# Minibinder mutations against an archaeal bis(5'-nucleosyl)-tetraphosphatase

An arginine on an exposed strand marked this site on the target, an archaeal asymmetrical bis(5'-nucleosyl)-tetraphosphatase. Flanked by tyrosines, it offered both a backbone to pair with and a long, charged side chain. All structures and outcomes here were computed, and none was confirmed by experiment.

Target sequence: MVDERSAGAVVFIMSSNGSGKPEYLLLHYTAGHWDFPKGNIEAGETEKEAAAREIREETGIADVEFVEGFRQIISYRYRKARRLVNKEVVLFLARTKTRDVTISHEHIGFAWKDYDEAMKQLTYKNAKSLLEAAAQFMMKKEKQQAA

Starting binder, 71 residues: QFLTEEQKQEIRDILNRYAKSGEIILKDLEFIDLGKSEIVEITIITKSGKEVNYPLPGFTEEDIKIVLAED

Folding the sequences together gives this model.
Amino acid sequence: MVDERSAGAVVFIMSSNGSGKPEYLLLHYTAGHWDFPKGNIEAGETEKEAAAREIREETGIADVEFVEGFRQIISYRYRKARRLVNKEVVLFLARTKTRDVTISHEHIGFAWKDYDEAMKQLTYKNAKSLLEAAAQFMMKKEKQQAA
Amino acid sequence: QFLTEEQKQEIRDILNRYAKSGEIILKDLEFIDLGKSEIVEITIITKSGKEVNYPLPGFTEEDIKIVLAED
Repeated sequence: MVDERSAGAVVFIMSSNGSGKPEYLLLHYTAGHWDFPKGNIEAGETEKEAAAREIREETGIADVEFVEGFRQIISYRYRKARRLVNKEVVLFLARTKTRDVTISHEHIGFAWKDYDEAMKQLTYKNAKSLLEAAAQFMMKKEKQQAA
Repeated sequence: QFLTEEQKQEIRDILNRYAKSGEIILKDLEFIDLGKSEIVEITIITKSGKEVNYPLPGFTEEDIKIVLAED
């Protein structure tokens, strides 16, 4: 049974340094961990509506374009009072052209990092696995389009 | 907030005991310093083959019993 559901995205921007490689947006949460932007899905929202809203609220980024076909679920259990709560986070892949970030009160910092540096910075193994899946998905899509 | 070394060892002992008995497979165990607090991240495979991830502020005998009962 899923007790809580959130939505968010791996948000990326293409490097302006001419490398052509993506940089990924990581948020430093007040609890101390580094993760992707995400938050609770509200009544009446689709998953993508919630993801876009949470990205805008947490980062100020309003121009996200979701990459078609990428949808991943991170599941984990955490303690709330004396119970273990099942949480699902639905994560999309979102392109932006906006590098400027205004973080919310939920966060103490942010960073744009390439794949290798993002893999080092992310706190949880599930977030690292998600980033790997996102990067592989983008390479696969580039290959299909080049053909 | 932070786990003592004694508490960390108790967590390892619980998980290792249930892994040795064959009730779980302990896939991963990591203590993570978040700056103002510490957590343990545990990944278990249950007898039914379900992989479950637990980022928790601690872990007790009661927790593993809940894990097994829900399997």

In the starting model, the binder's third strand ran along target Tyr76 to Arg79, with binder Asn53 hydrogen bonded to the backbone of Arg77. Binder Asp28, Asp63 and Glu70 formed salt bridges with target Lys125, Arg79 and Arg77, respectively. Each variant was built on, and compared with, the best design so far, called the reference.

## Ser37Ile

Introducing Ser37Ile gave tighter predicted binding. This binder loop position only grazed target Ala31 with either side chain, so local contacts did not explain the gain. Elsewhere, binder Glu41 came to rest against target Tyr124 and Lys125 and hydrogen bonded to the latter's backbone, while binder Val52 eased off target Arg77. The benefit may therefore have been indirect. The variant became the reference.

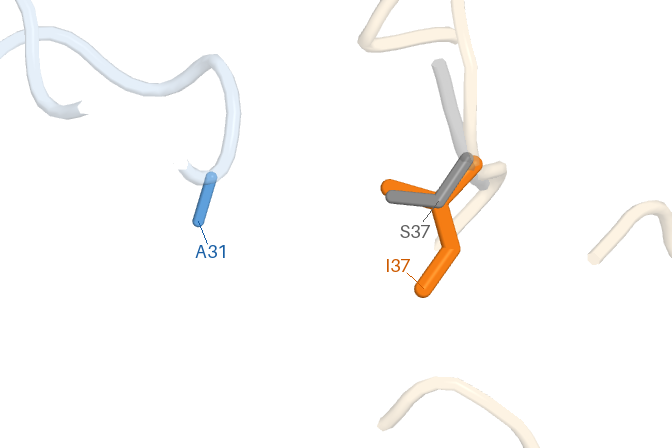
Ser37Ile beside target Ala31, with the old side chain in gray, the new one in orange and target residues in blue. The close-ups each come from a single predicted structure, whose polar contacts are dashed; the discussion ignores those that don't recur across predictions.

## Asn53Tyr/Glu70Arg

Asn53Tyr/Glu70Arg was classed as strongly affinity-reducing in the prediction. Binder Asn53 had lain against target Tyr76 and hydrogen bonded to Arg77 and Asn126, while Glu70, on the binder's second helix, had paired with Arg77. The variant could not be placed reliably on the target. Crowding by the ring and repulsion between arginines were both plausible, but could not be separated.

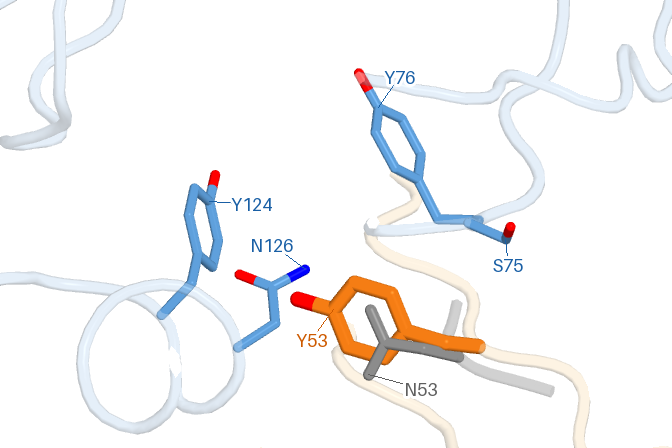
Asn53Tyr with target Ser75, Tyr76, Tyr124 and Asn126.

## Asp28Glu/Pro55Tyr

Asp28Glu/Pro55Tyr seemed to leave predicted affinity higher. On the binder's first strand, Glu28 kept the salt bridge to target Lys125. On the third, Tyr55 retained proline's contacts with target Tyr76 and Tyr124, and added a backbone hydrogen bond with Arg77 plus packing and a hydrogen bond with Asn126. Binder Ile39 and Glu41 lost their hold on Tyr124.

Proline has no backbone NH, so replacing it may have extended the strand pairing, though neither mutation was tested alone. Both were carried forward.

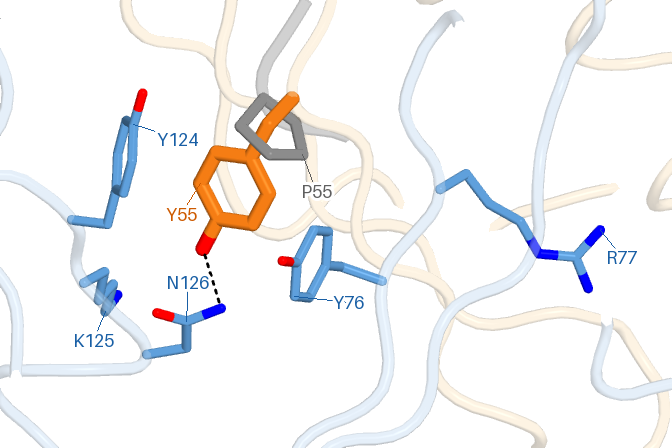
Pro55Tyr with target Tyr76, Arg77, Tyr124, Lys125 and Asn126.

## Val52Glu

Val52Glu came out behind the reference in predicted binding. The valine, on the binder's third strand, had only brushed target Arg77. Glutamate formed a salt bridge with it, and binder Val67 also made contact, so the new interactions did not account for the loss. Perhaps an exposed ion pair could not repay the removal of a good strand-forming residue.

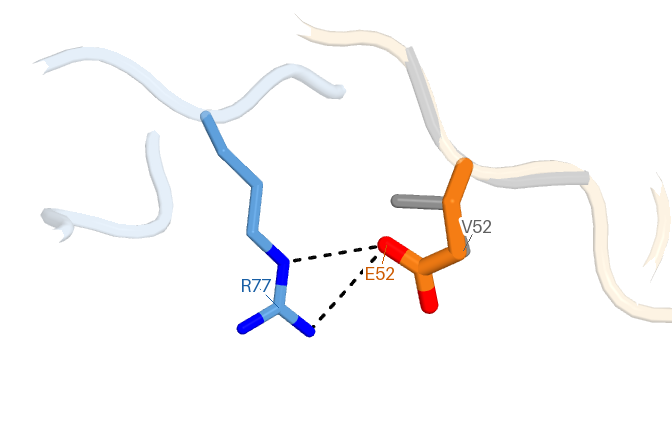
Val52Glu beside target Arg77.

## Leu34Val

With Leu34Val, the modelled binder appeared to bind about as tightly. The shorter loop side chain still met target Gly32 and His33 and also touched Tyr124. Binder Ile39 regained Tyr124, and binder Tyr55 hydrogen bonded to the backbone of target Asn126. These additions brought no clear advantage, and leucine stayed.

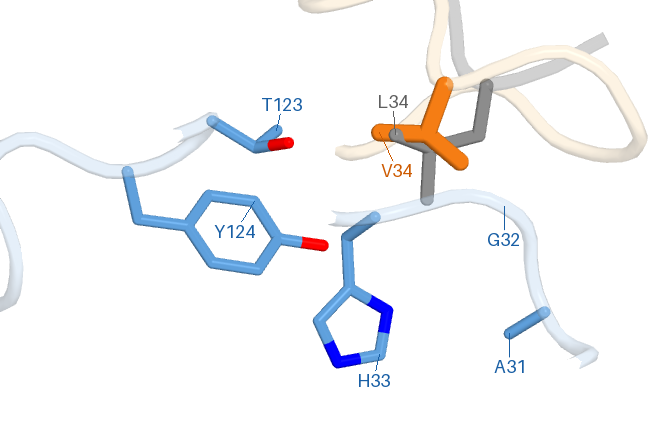
Leu34Val with target Ala31, Gly32, His33, Thr123 and Tyr124.

## Tyr55Gln

Introducing Tyr55Gln tightened predicted binding. Glutamine preserved the contacts with target Tyr76 and Tyr124 and the hydrogen bonds to Arg77 and Asn126, giving up only the packing against Asn126. Binder Ile32 recovered target Thr123, and binder Ile39 and Glu41 settled against Tyr124, although binder Glu28 lost its salt bridge. The slimmer side chain probably let its neighbors close around Tyr124. This variant became the reference.

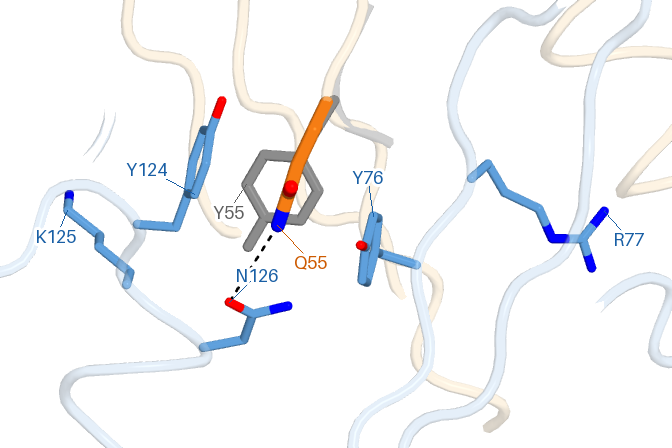
Tyr55Gln with target Tyr76, Arg77, Tyr124, Lys125 and Asn126.

## Ile37Arg/Tyr54Phe

The prediction put Ile37Arg/Tyr54Phe in the affinity-reducing class. Binder Arg37 hydrogen bonded to the backbone of target Ala31, which isoleucine had only skimmed. On the third strand, Phe54 lay against target Arg77 and Leu84 as tyrosine had. The contacts offered no explanation for the decline, and the pair was dropped.

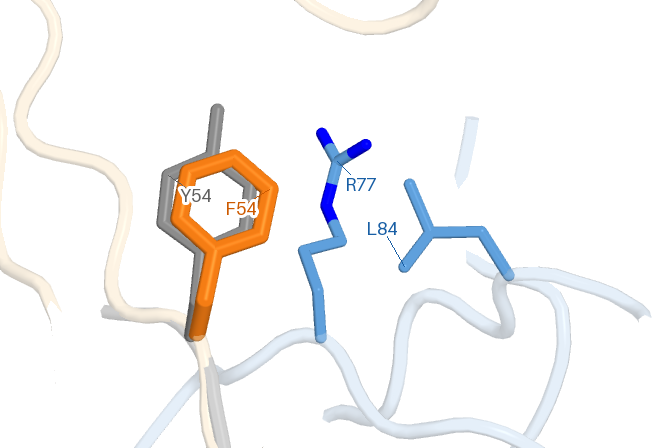
Tyr54Phe with target Arg77 and Leu84.

## Tyr54Phe/Gly58Ser

Tyr54Phe/Gly58Ser seemed to leave predicted affinity where it was. The ring at binder position 54 again covered target Arg77 and Leu84. In the following loop, Ser58 made a backbone hydrogen bond to target Arg79, which glycine had scarcely reached in the reference. That bond brought no evident gain, and neither mutation was kept.

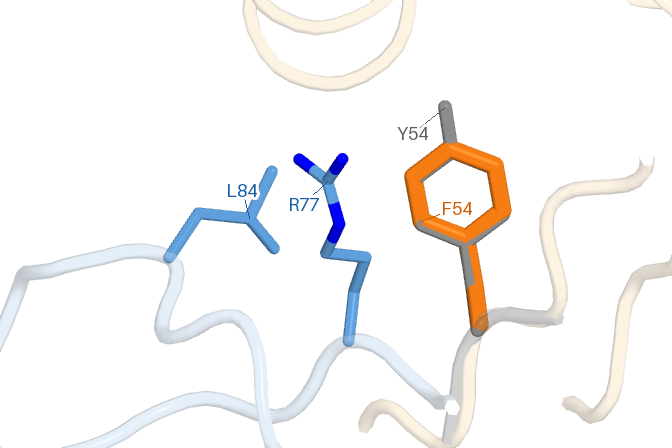
Tyr54Phe, here from the pair with Gly58Ser, beside target Arg77 and Leu84.

## Lys20Glu

Lys20Glu came out level with the reference in the prediction. Neither side chain at this position on the binder's first helix made lasting contact with the target, which probably explained why reversing the charge mattered so little.

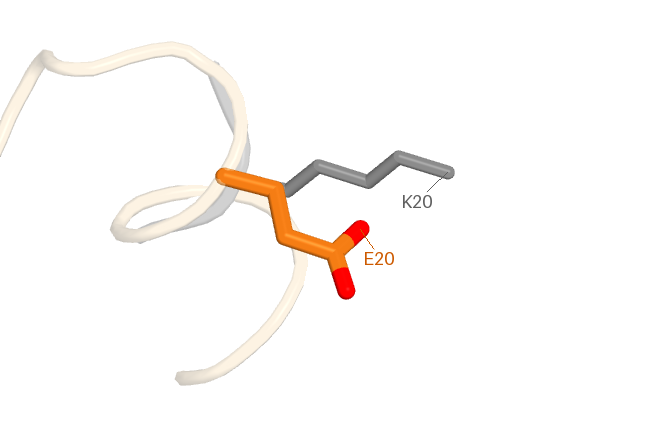
Lys20Glu, with no target residue near enough to be drawn.

## Glu41Arg/Leu56Gln

With Glu41Arg/Leu56Gln, the binder was predicted to bind far less tightly. Glu41, on its second strand, had engaged target Tyr124 and Lys125, while Leu56, on its third, had nestled among Tyr78, Arg79 and Leu84. No trustworthy binding mode emerged. A positive charge near Lys125, a polar group in a largely hydrophobic patch, or both could have been responsible.

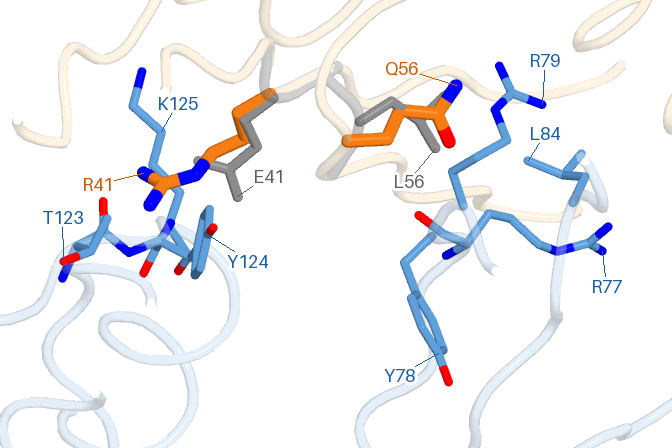
Glu41Arg/Leu56Gln laid onto the reference pose, with target Arg77, Tyr78, Arg79, Leu84, Thr123, Tyr124 and Lys125.

## Tyr54Glu

Introducing Tyr54Glu loosened predicted binding greatly. Glutamate still lay along target Arg77 and added a salt bridge, but it no longer reached Leu84. Binder Gln55 also lost its hydrogen bond to target Asn126. Even with binder Lys50 no longer close to the like charge of Arg77, the ion pair was apparently a poor substitute for a ring spanning two target side chains.

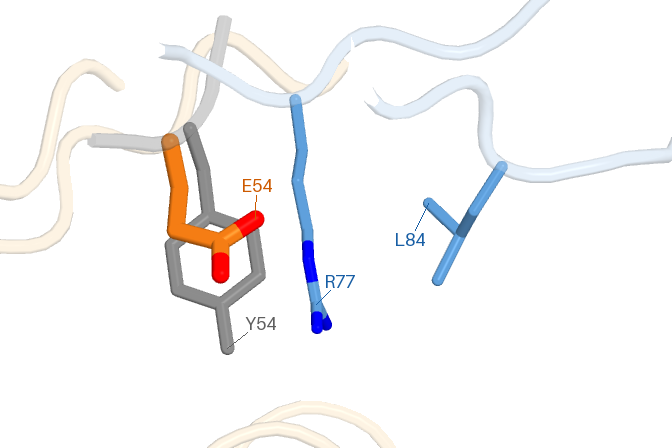
Tyr54Glu with target Arg77 and Leu84.

## Glu28Asp/Leu56Gly

Glu28Asp/Leu56Gly was classed as strongly affinity-reducing by the computation. Binder Asp28 restored the salt bridge to target Lys125, but Gly56 kept none of leucine's contacts with target Tyr78, Arg79 and Leu84. The hydrogen bond from binder Gln55 to target Asn126 disappeared too, as did the closeness of binder Lys50 to Arg77. The emptied patch was the likelier cause, though it was not isolated.

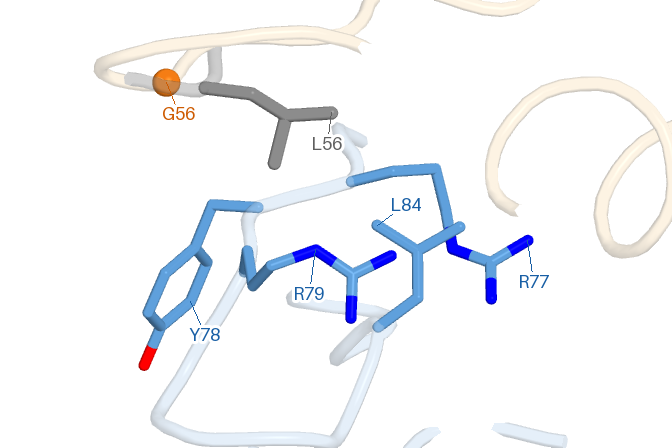
Leu56Gly with target Arg77, Tyr78, Arg79 and Leu84.

## Tyr54Phe

On its own, Tyr54Phe seemed to leave predicted affinity unchanged. Contacts with target Arg77 and Leu84 persisted, suggesting that the ring mattered and its hydroxyl did not. This also pointed to Ile37Arg as the likely source of the earlier loss in that pair. Tyrosine was retained.

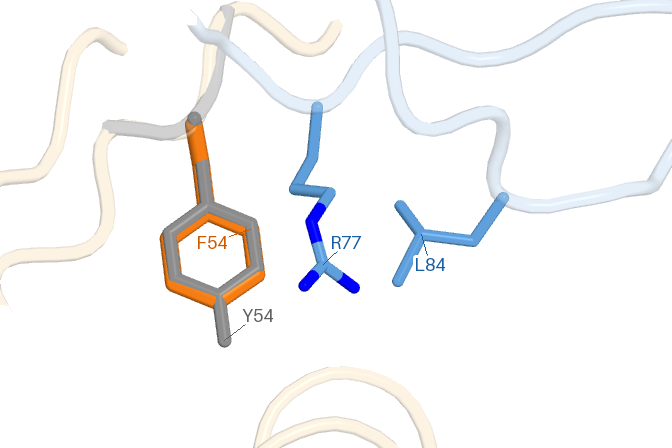
Tyr54Phe alone, with target Arg77 and Leu84.

## Lys20Glu/Gly58Ser

Lys20Glu/Gly58Ser was predicted to come out even with the reference. Binder position 20 remained away from the target, and Ser58 again made its backbone hydrogen bond to target Arg79. As before, this extra bond gave no reason to adopt the variant.

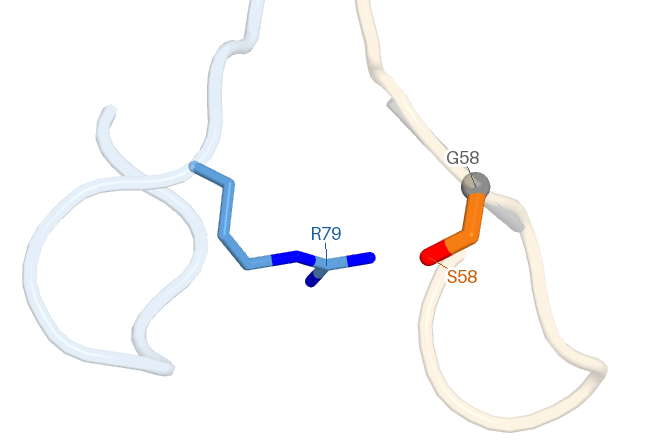
Gly58Ser beside target Arg79.

## Glu28Asp/Glu70Asp

With Glu28Asp/Glu70Asp, the modelled binder appeared to hold the target about as tightly. Asp28 regained the salt bridge to target Lys125, while the shorter Asp70 lost the one to Arg77 and only grazed target Met1. The effects may have cancelled, or both may have been small. Tolerance of Asp28 here cast further suspicion on Leu56Gly in the earlier pair.

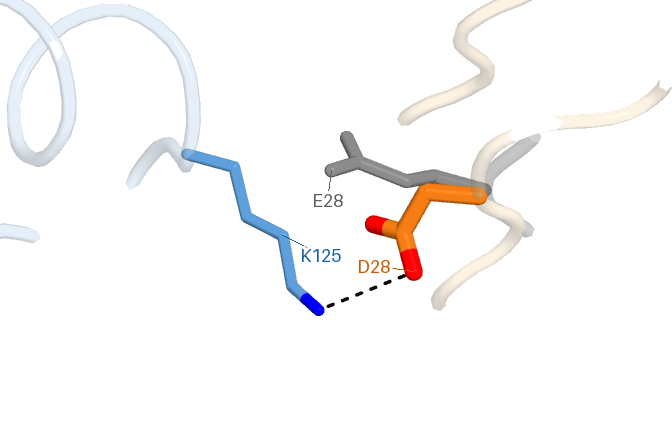
Glu28Asp beside target Lys125.

## Gln55Asn/Ile66Leu

Introducing Gln55Asn/Ile66Leu gave much looser predicted binding. Binder Gln55 had touched target Tyr76 and Tyr124 and hydrogen bonded to Arg77 and Asn126, while Ile66, on the second helix, had rested against target Leu84. The variant's position on the target was too uncertain to interpret. Asparagine may have been too short, or leucine may have disturbed the helix packing. A free backbone NH at position 55 was evidently no guarantee.

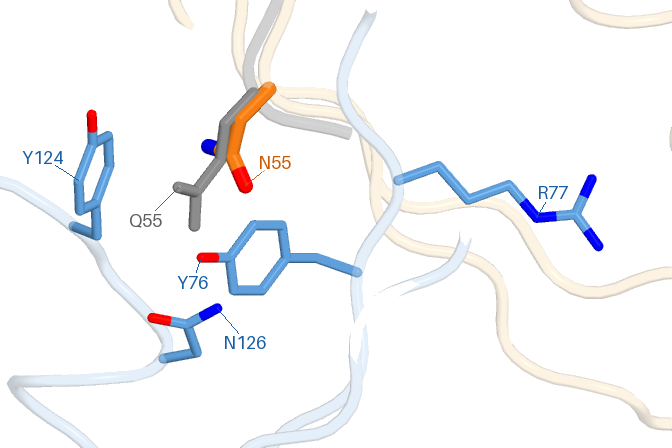
Gln55Asn with target Tyr76, Arg77, Tyr124 and Asn126.

## What the predictions favored

The best design was Asp28Glu/Ser37Ile/Pro55Gln. Its interface was confidently modelled, and it was predicted to bind far better than the starting binder.

Final sequence: QFLTEEQKQEIRDILNRYAKSGEIILKELEFIDLGKIEIVEITIITKSGKEVNYQLPGFTEEDIKIVLAED

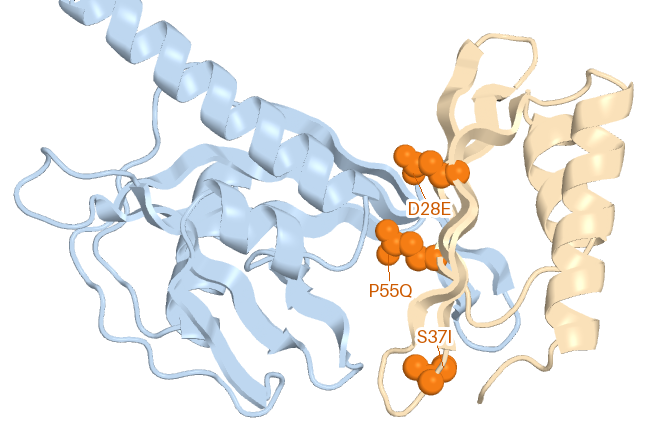
The final complex, with the target in pale blue, the binder in pale orange and side chains that differ from the start as orange spheres.

The predictions favored a binder strand paired with the backbone of target Arg77 through positions 53 and 55. Asn53 and Gln55 both reached target Asn126, and glutamine outperformed tyrosine at 55. Binder position 54 called for an aromatic ring, tyrosine or phenylalanine, across target Arg77 and Leu84. Position 56 appeared to need a hydrophobic side chain such as leucine against target Tyr78, Arg79 and Leu84, although it was only changed in pairs.

Around that strand, binder Ile32, Ile39 and Glu41 enclosed target Tyr124, and isoleucine was preferred at 37. Acidic binder residues faced target Lys125, Arg79 and Arg77, while positions 20, 34 and 58 tolerated the substitutions tried.

The predictions argued against replacing Val52 or Tyr54 with glutamate to gain a salt bridge, and against counting on peripheral hydrogen bonds. With less certainty, they also discouraged arginine at binder position 37, 41 or 70, tyrosine at 53, glutamine or glycine at 56, and the combination of Asn55 with Leu66.